Researcher: The target is the regulatory protein RecX from Veillonellaceae, possibly a single domain of it.

Target sequence: MDYREAYEKALQLLNVRFLSEGELKAKLRRRGVDDDVLKDVVAALEGEHFLDDQRLARDVYRYYARKGQYGHLYIVNRLRRRCLPVPEDVERPDEYALAGNLVKRKFSYRADEARKAARFLQYRGFSPSVIRDVLEDFTVH

Starting nanobody, numbered sequentially along the chain: EVQLVESGGGVVQPGGSLRLSCVASRITSSINIMAWYRQTPGNQRDWLATINNNGQTFYADSVKGRFTVSRDNAKNTVYLQMNSLRPEDTALYYCRDLSTFYWGQGTLVTVSS

Co-folded model of the target and the binder:
């Protein structure tokens, strides 16, 4: 696949979803695009502002943070799976407030539900210290 | 083949608003990645914003928060809503389908006090 064909395929992929450089390279490599052609395509797309890992990482981080259902570790894992850096210039979730709100809506604060609440918060990427602090409410109630 | 027609430019006071339109005549392809640029005399074209088929957007820092790109796929049209306009926003505005090298004549925006 020559440069022009590879560039056109890259645009078709980006038309569906903005991709990281790593995601785009993997998709084009599977289609038989040589590394020299990949390098030129990526450089052109970055020059045209259609490929920008830092911008995409900020957008992805903010998307998950705004849903109000995820801790920092979840978002970092989502970024890693997409070959994206962890952005330094984004507001992190207030994990204690979010975790508290989630368990308030889903659990009755009985001691027999604490393990279930801990697992629920762990899957959503809340830090161990936040989970521990939120679960103290279950032992008080 | 894509033909692009920009419209909606005009003269506006600082702080005013304009909405630019870009109509694509490509019938066999419903949507491509579309972008807005602007150019002042003697300078390179500056990228402003990009929108893909699913409505994801990127903005240049200079216009983020003031400009909004959107699309109406049924009309093959992309829009640039420009708010809080400043004299430095005076330029010739272009849209572009990134699958082609085509540049239209653009639509002139003049922001004058």
């Amino acid at each position: 696949m020559d440069y022009r064909e590879a560039y056109e395929k890259a645009l078709q992929l980006l038309n569906v979803r903005f991709l990281s450089e790593g995601e785009l390279k993997a998709k084009l490599r599977r289609r038989g695009v040589d590394d020299d052609v990949l390098k030129d395509v990526v450089a052109a797309l970055e020059g045209e502002h259609f490929l920008d890992d830092q911008r995409l990482a900020r957008d992805v981080y903010r998307y998950y943070a705004r849903k109000g259902q995820y801790g920092h570790l979840y978002i970092v894992n989502r970024l890693r799976r997409r070959c994206l850096p962890v952005p330094e210039d984004v507001e992190r979730p207030d994990e204690y407030a979010l975790a508290g709100n989630l368990v308030k809506r889903k659990f009755s604060y009985r001691a027999d539900e604490a393990r279930k609440a801990a697992r629920f918060l762990q899957y959503r990427g809340f830090s161990p210290s936040v989970i521990r602090d939120v679960l103290e409410d279950f032992t008080v109630h | 083949e894509v033909q692009l027609v920009e419209s909606g430019g005009g003269v506006v006071q600082p702080g005013g608003s304009l909405r630019l339109s870009c109509v694509a005549s490509r019938i066999t392809s419903s949507i491509n990645i579309m972008a807005w640029y602007r150019q002042t005399p003697g300078n390179q074209r500056d990228w402003l914003a990009t929108i893909n088929n699913n409505g994801q957007t990127f903005y240049a820092d200079s216009v983020k928060g003031r400009f909004t790109v959107s699309r109406d796929n049924a009309k093959n049209t992309v829009y640039l809503q420009m708010n809080s306009l400043r004299p430095e926003d005076t330029a010739l505005y272009y849209c572009r389908d990134l699958s082609t090298f085509y540049w239209g004549q653009g639509t002139l925006v003049t922001v004058s006090s």

Modeller: All structures and outcomes here are computed rather than measured, and each change in binding reflects how a structure prediction model rates the interface.

Researcher: In CDR2, the binder's N54 hydrogen-bonds to the backbone of the target's V16. What does N54P do?

Modeller: It is predicted to stabilize the complex, and this variant becomes the parent. The hydrogen bond is gone, and the proline rests against V16 instead. A nonpolar ring suits a valine neighbor, and proline may also stiffen the loop, which could more than repay the lost bond.

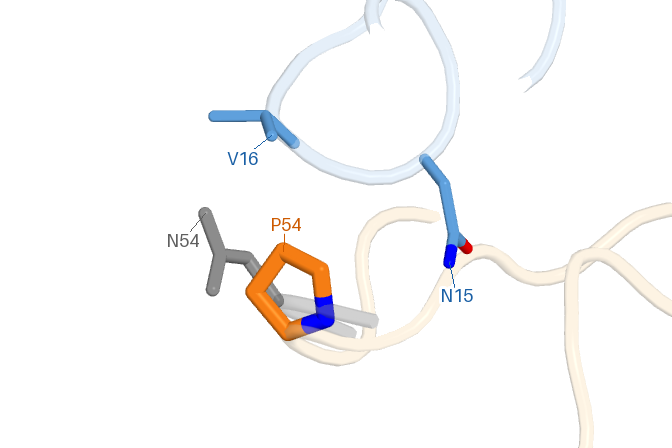
The binder's N54P beside the target's N15 and V16, with the old side chain in gray, the new one in orange and target residues in blue. Throughout, dashed lines are the polar contacts of just the one model drawn; some don't hold up in repeat predictions, and the text doesn't count them.

Researcher: What about R96K+S99I in CDR3? The binder's R96 forms a salt bridge with the target's E48, and S99 only grazes the target's L11.

Modeller: The pair scores above the parent, so both replacements are carried forward. K96 makes no steady contact with the target, while I99 lies against the target's L11 and Q12, and the binder's N53 gains packing on the target's N15. Covering leucine with a larger hydrophobic side chain is a plausible source of the gain, though the two replacements cannot be separated here. The salt bridge appears dispensable in this combination.

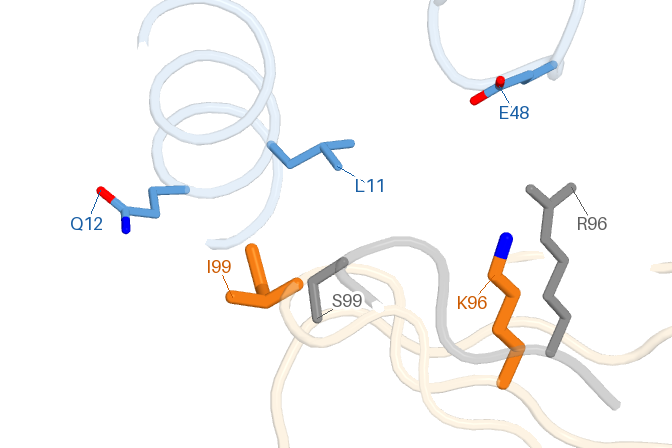
R96K+S99I with the target's L11, Q12 and E48.

Researcher: Back in CDR2, F58 sits against the target's F18, R55 and L56. How does F58I fare?

Modeller: By the model it is more likely to bind, and it takes over as the parent. I58 still meets F18 and R55 but trades L56 for the target's F50. The compact, branched side chain may fit between the target's phenylalanines better than another ring does.

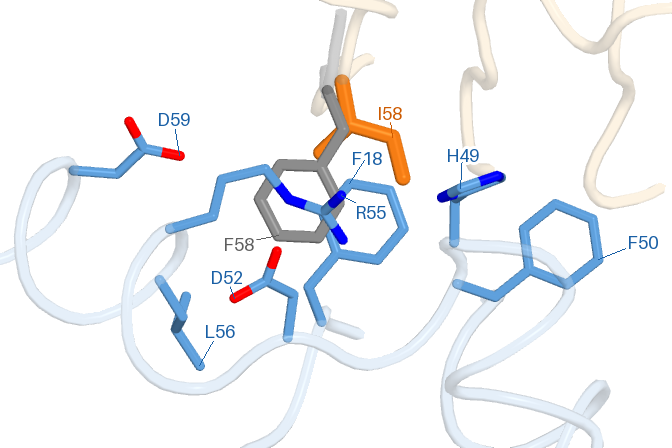
F58I among target residues including F18, F50, R55 and L56.

Researcher: I33, in CDR1, contacts the target's L14 and N15, and its backbone hydrogen-bonds to N15. What happens with I33F?

Modeller: It scores about level with the parent, which stays. F33 keeps those interactions and also reaches the target's L11 and F18, while the binder's F101 picks up L11. There seems to be room for a ring, but touching more residues brings no predicted advantage.

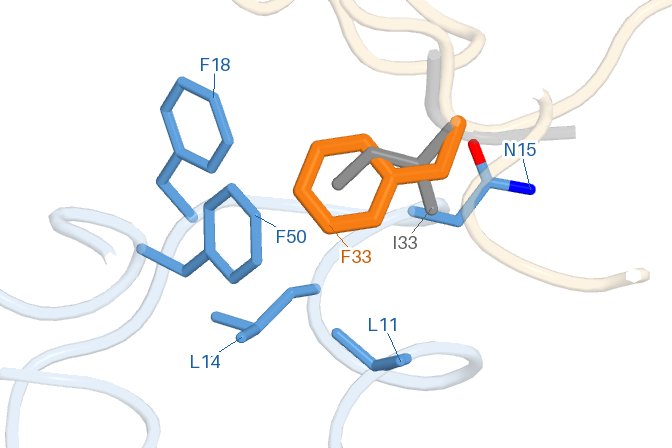
I33F with the target's L11, L14, N15, F18 and F50.

Researcher: Consider N32V+T57I. In CDR1, N32 just brushes the target's N15, and in CDR2, T57 has a similarly faint contact with the target's F18.

Modeller: That variant falls far below the parent and is dropped. Both new side chains remain at the fringe of the interface, and the binder's N53 loses its packing on N15. Each replacement turns a polar residue hydrophobic without burying it against the target, but this variant cannot tell us which one matters.

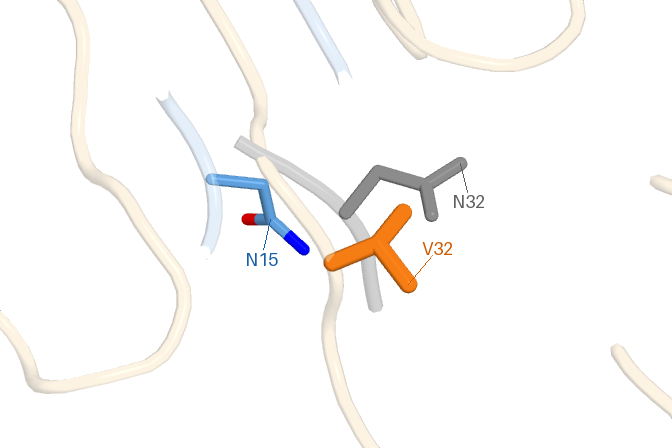
The N32V replacement beside the target's N15.

Researcher: L98 in CDR3 leans on the target's F50. And L98M?

Modeller: It is predicted to destabilize the complex, so leucine stays. M98 still meets F50, and the binder's I33 even gains the target's F18 and F50, so the contacts do not explain the decline. Perhaps the more flexible methionine costs more to hold in place.

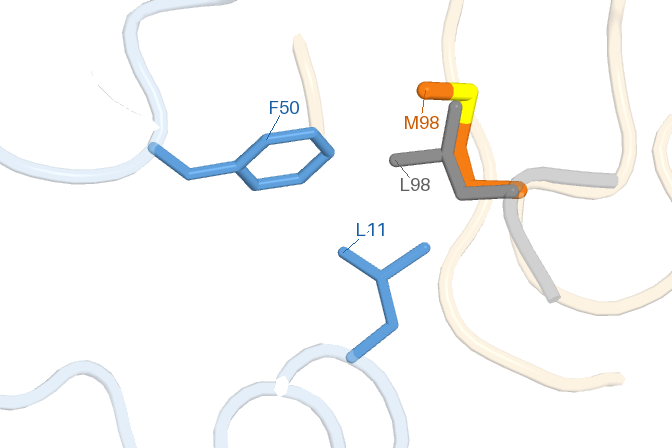
L98M with the target's L11 and F50.

Researcher: What does the model make of I33H, where isoleucine lies against the target's L14 and N15?

Modeller: The variant is far less likely to bind, by the model, and is set aside. It cannot be placed reliably on the target, so there are no new contacts to read. Since phenylalanine is tolerated here, ring size is an unlikely cause. The polar nitrogens of histidine probably suit this largely hydrophobic spot poorly.

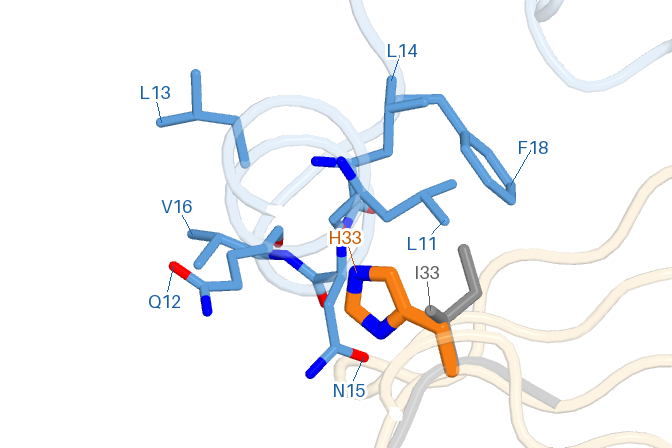
I33H, overlaid on the parent's pose, with the target's stretch from L11 to V16 and F18.

Researcher: Take N32D+N52V. Besides N32's light touch on the target's N15, this involves N52 in CDR2, which hydrogen-bonds to the backbone of the target's L14 and nestles against N15 and F18.

Modeller: A large destabilization is predicted, and the parent is unchanged. No trustworthy pose emerges. Valine has no side-chain group to make the bond to L14, and aspartate brings a negative charge to CDR1. Either could be responsible.

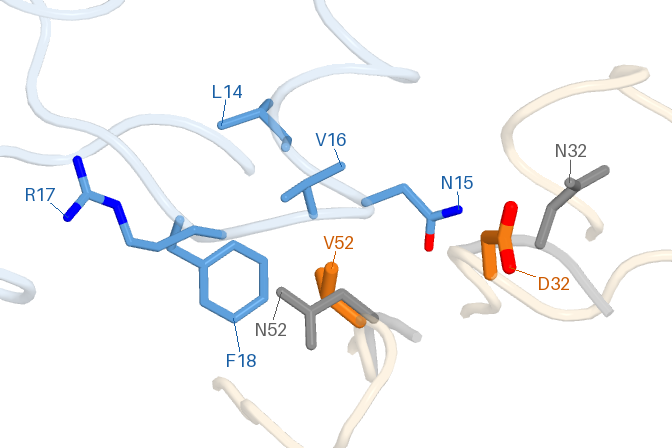
N32D+N52V, overlaid on the parent's pose, near the target's L14, N15, V16, R17 and F18.

Researcher: How about N52G+L98V? That alters the asparagine bonded to the target's L14 and the leucine resting on the target's F50.

Modeller: It scores far below the parent and is not kept. Here too the binding position is uncertain. Glycine removes the side chain at 52 altogether, and the shorter valine may struggle to reach F50, so two parts of the interface could be weakened at once.

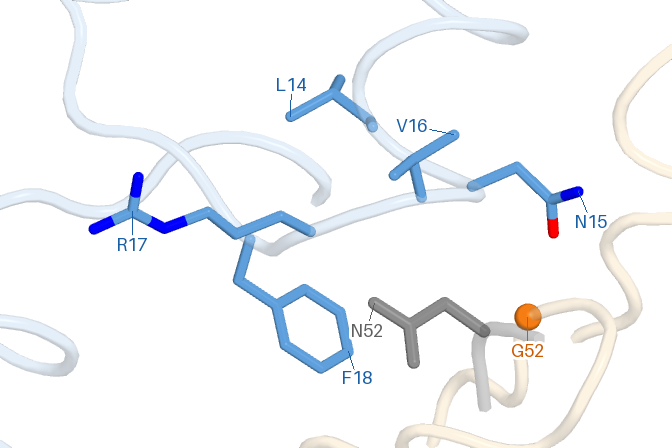
The N52G replacement with the target's L14, N15, V16, R17 and F18.

Researcher: N52I+F101L pairs that same asparagine with a CDR3 position, where F101 contacts the target's Y7. What is the result?

Modeller: Binding becomes much less likely in the model, so the parent stands. There is no dependable arrangement of the two proteins to inspect. Isoleucine is close to asparagine in size but cannot make its hydrogen bond, and leucine gives up the aromatic pairing with Y7. Their shares of the loss are unknown.

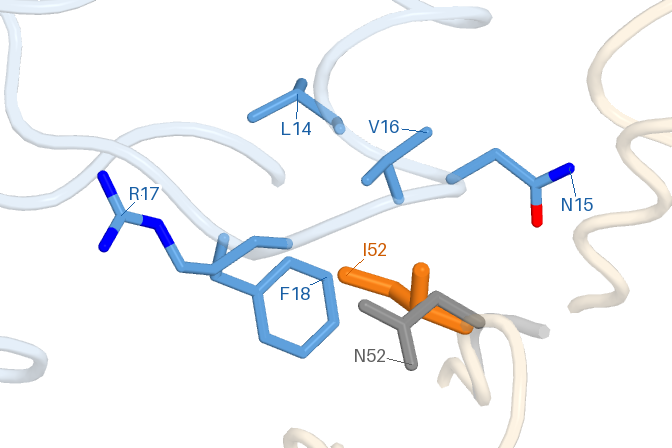
The N52I replacement, overlaid on the parent's pose, beside the target's L14, N15, V16, R17 and F18.

Researcher: What does N32V do alone, given how lightly the asparagine touches the target's N15?

Modeller: It is predicted to destabilize the complex sharply and is discarded. This replacement is therefore enough for a large drop without T57I. V32 still only skims N15, so the contacts offer no explanation. Asparagine may help CDR1 hold its shape, which would also fit the result for the variant containing N32D.

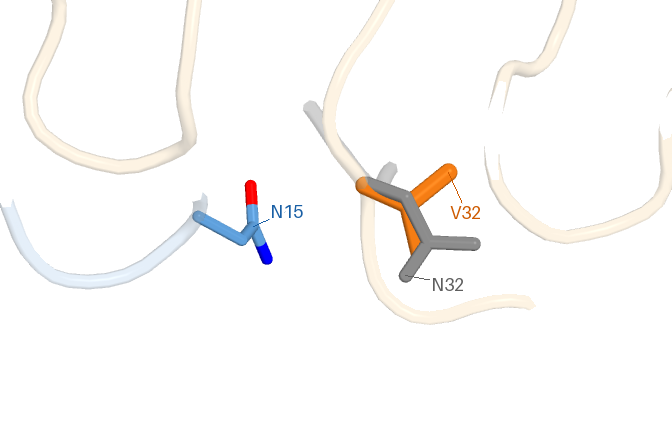
N32V next to the target's N15.

Researcher: The parent's I99 covers the target's L11 and Q12. What follows from I99K?

Modeller: It lands far below the parent, and isoleucine remains. K99 makes only glancing contact with the target's E8 and L11, and the binder's N53 no longer packs on the target's N15. Elsewhere the binder's I33 reaches the target's F50, and its framework Y37 hydrogen-bonds to the target's E48, but these do not compensate. Hydrophobic cover for L11 seems worth more than a positive charge near E8.

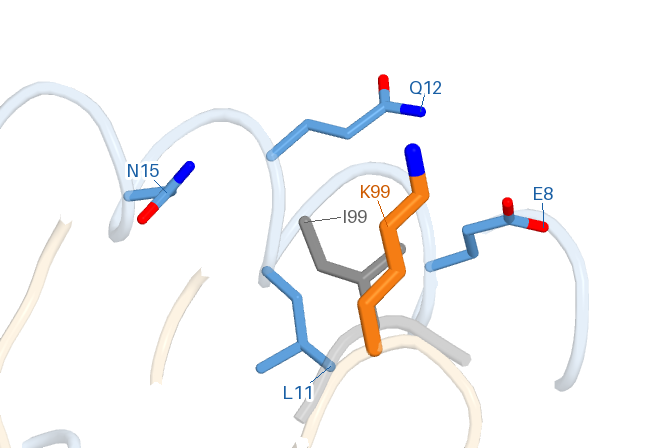
I99K with the target's E8, L11, Q12 and N15.

Researcher: And T57S, at the threonine that scarcely meets the target's F18?

Modeller: The predicted stability is essentially unchanged, and the parent keeps threonine. Serine is just as marginal against F18. It retains the hydroxyl and sheds a methyl group that apparently contributes little.

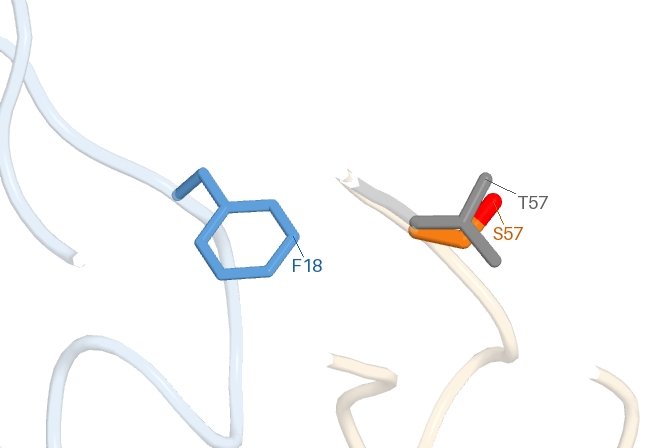
T57S beside the target's F18.

Researcher: I58 is in contact with the target's F18, F50 and R55. How does I58R compare?

Modeller: By the model it is less likely to bind, so it is not adopted. R58 still lies along F18 and R55, but it loses F50 and puts its positive charge close to that of R55. Repulsion and poorer hydrophobic packing probably both contribute.

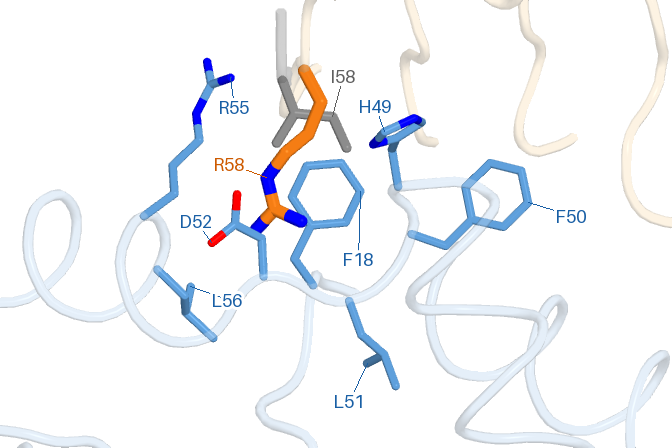
I58R among target residues including F18, F50, D52 and R55.

Researcher: What about N52W+I99Y? These replace the asparagine bonded to the target's L14 backbone and the isoleucine against the target's L11 and Q12.

Modeller: The variant scores far below the parent and is left behind. The model finds no convincing pose. Tryptophan may be too bulky for the space by N15 and F18, and tyrosine may fit poorly over L11. Every variant that replaces N52 does very badly, which points to that residue, although each also carries a second replacement.

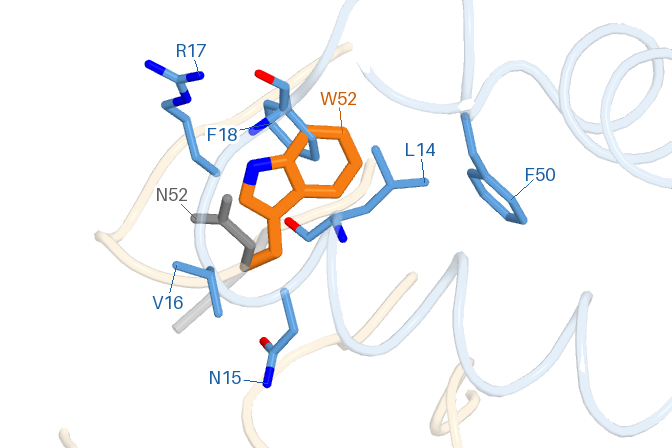
The N52W replacement, overlaid on the parent's pose, with the target's L14, N15, V16, R17, F18 and F50.

Researcher: Which design comes out best overall?

Modeller: The one carrying N54P+F58I+R96K+S99I. It scores far above the starting nanobody, and the model is confident in its interface.

Final sequence: EVQLVESGGGVVQPGGSLRLSCVASRITSSINIMAWYRQTPGNQRDWLATINNPGQTIYADSVKGRFTVSRDNAKNTVYLQMNSLRPEDTALYYCKDLITFYWGQGTLVTVSS

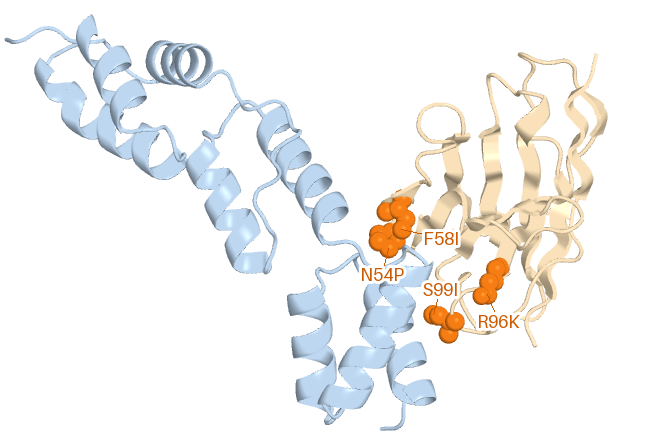
The whole final complex, with the target in pale blue, the binder in pale orange and the side chains that differ from the start as orange spheres.

Researcher: What does this target want from a binder?

Modeller: The predictions favor hydrophobic packing around a core of hydrogen bonds to the target's L14 to F18 stretch. On the binder, N52 and Q56 bond to the target's backbone, while the backbones of I33 and N53 bond to its N15. Around them, the favored choices are proline at 54 against the target's V16, isoleucine at 58 against its F18 and F50, leucine at 98 on its F50, and isoleucine at 99 over its L11 and Q12. Position 33 accepts isoleucine or phenylalanine, and 57 accepts threonine or serine. The binder's F101 meets the target's Y7 and its framework W47 meets H49 and F50, though neither is varied alone. A salt bridge to the target's E48 appears optional.

The predictions argue against histidine at 33, methionine at 98, lysine at 99, and arginine at 58 next to the target's R55. They also favor keeping N52 and N32, the latter even though it hardly touches the target.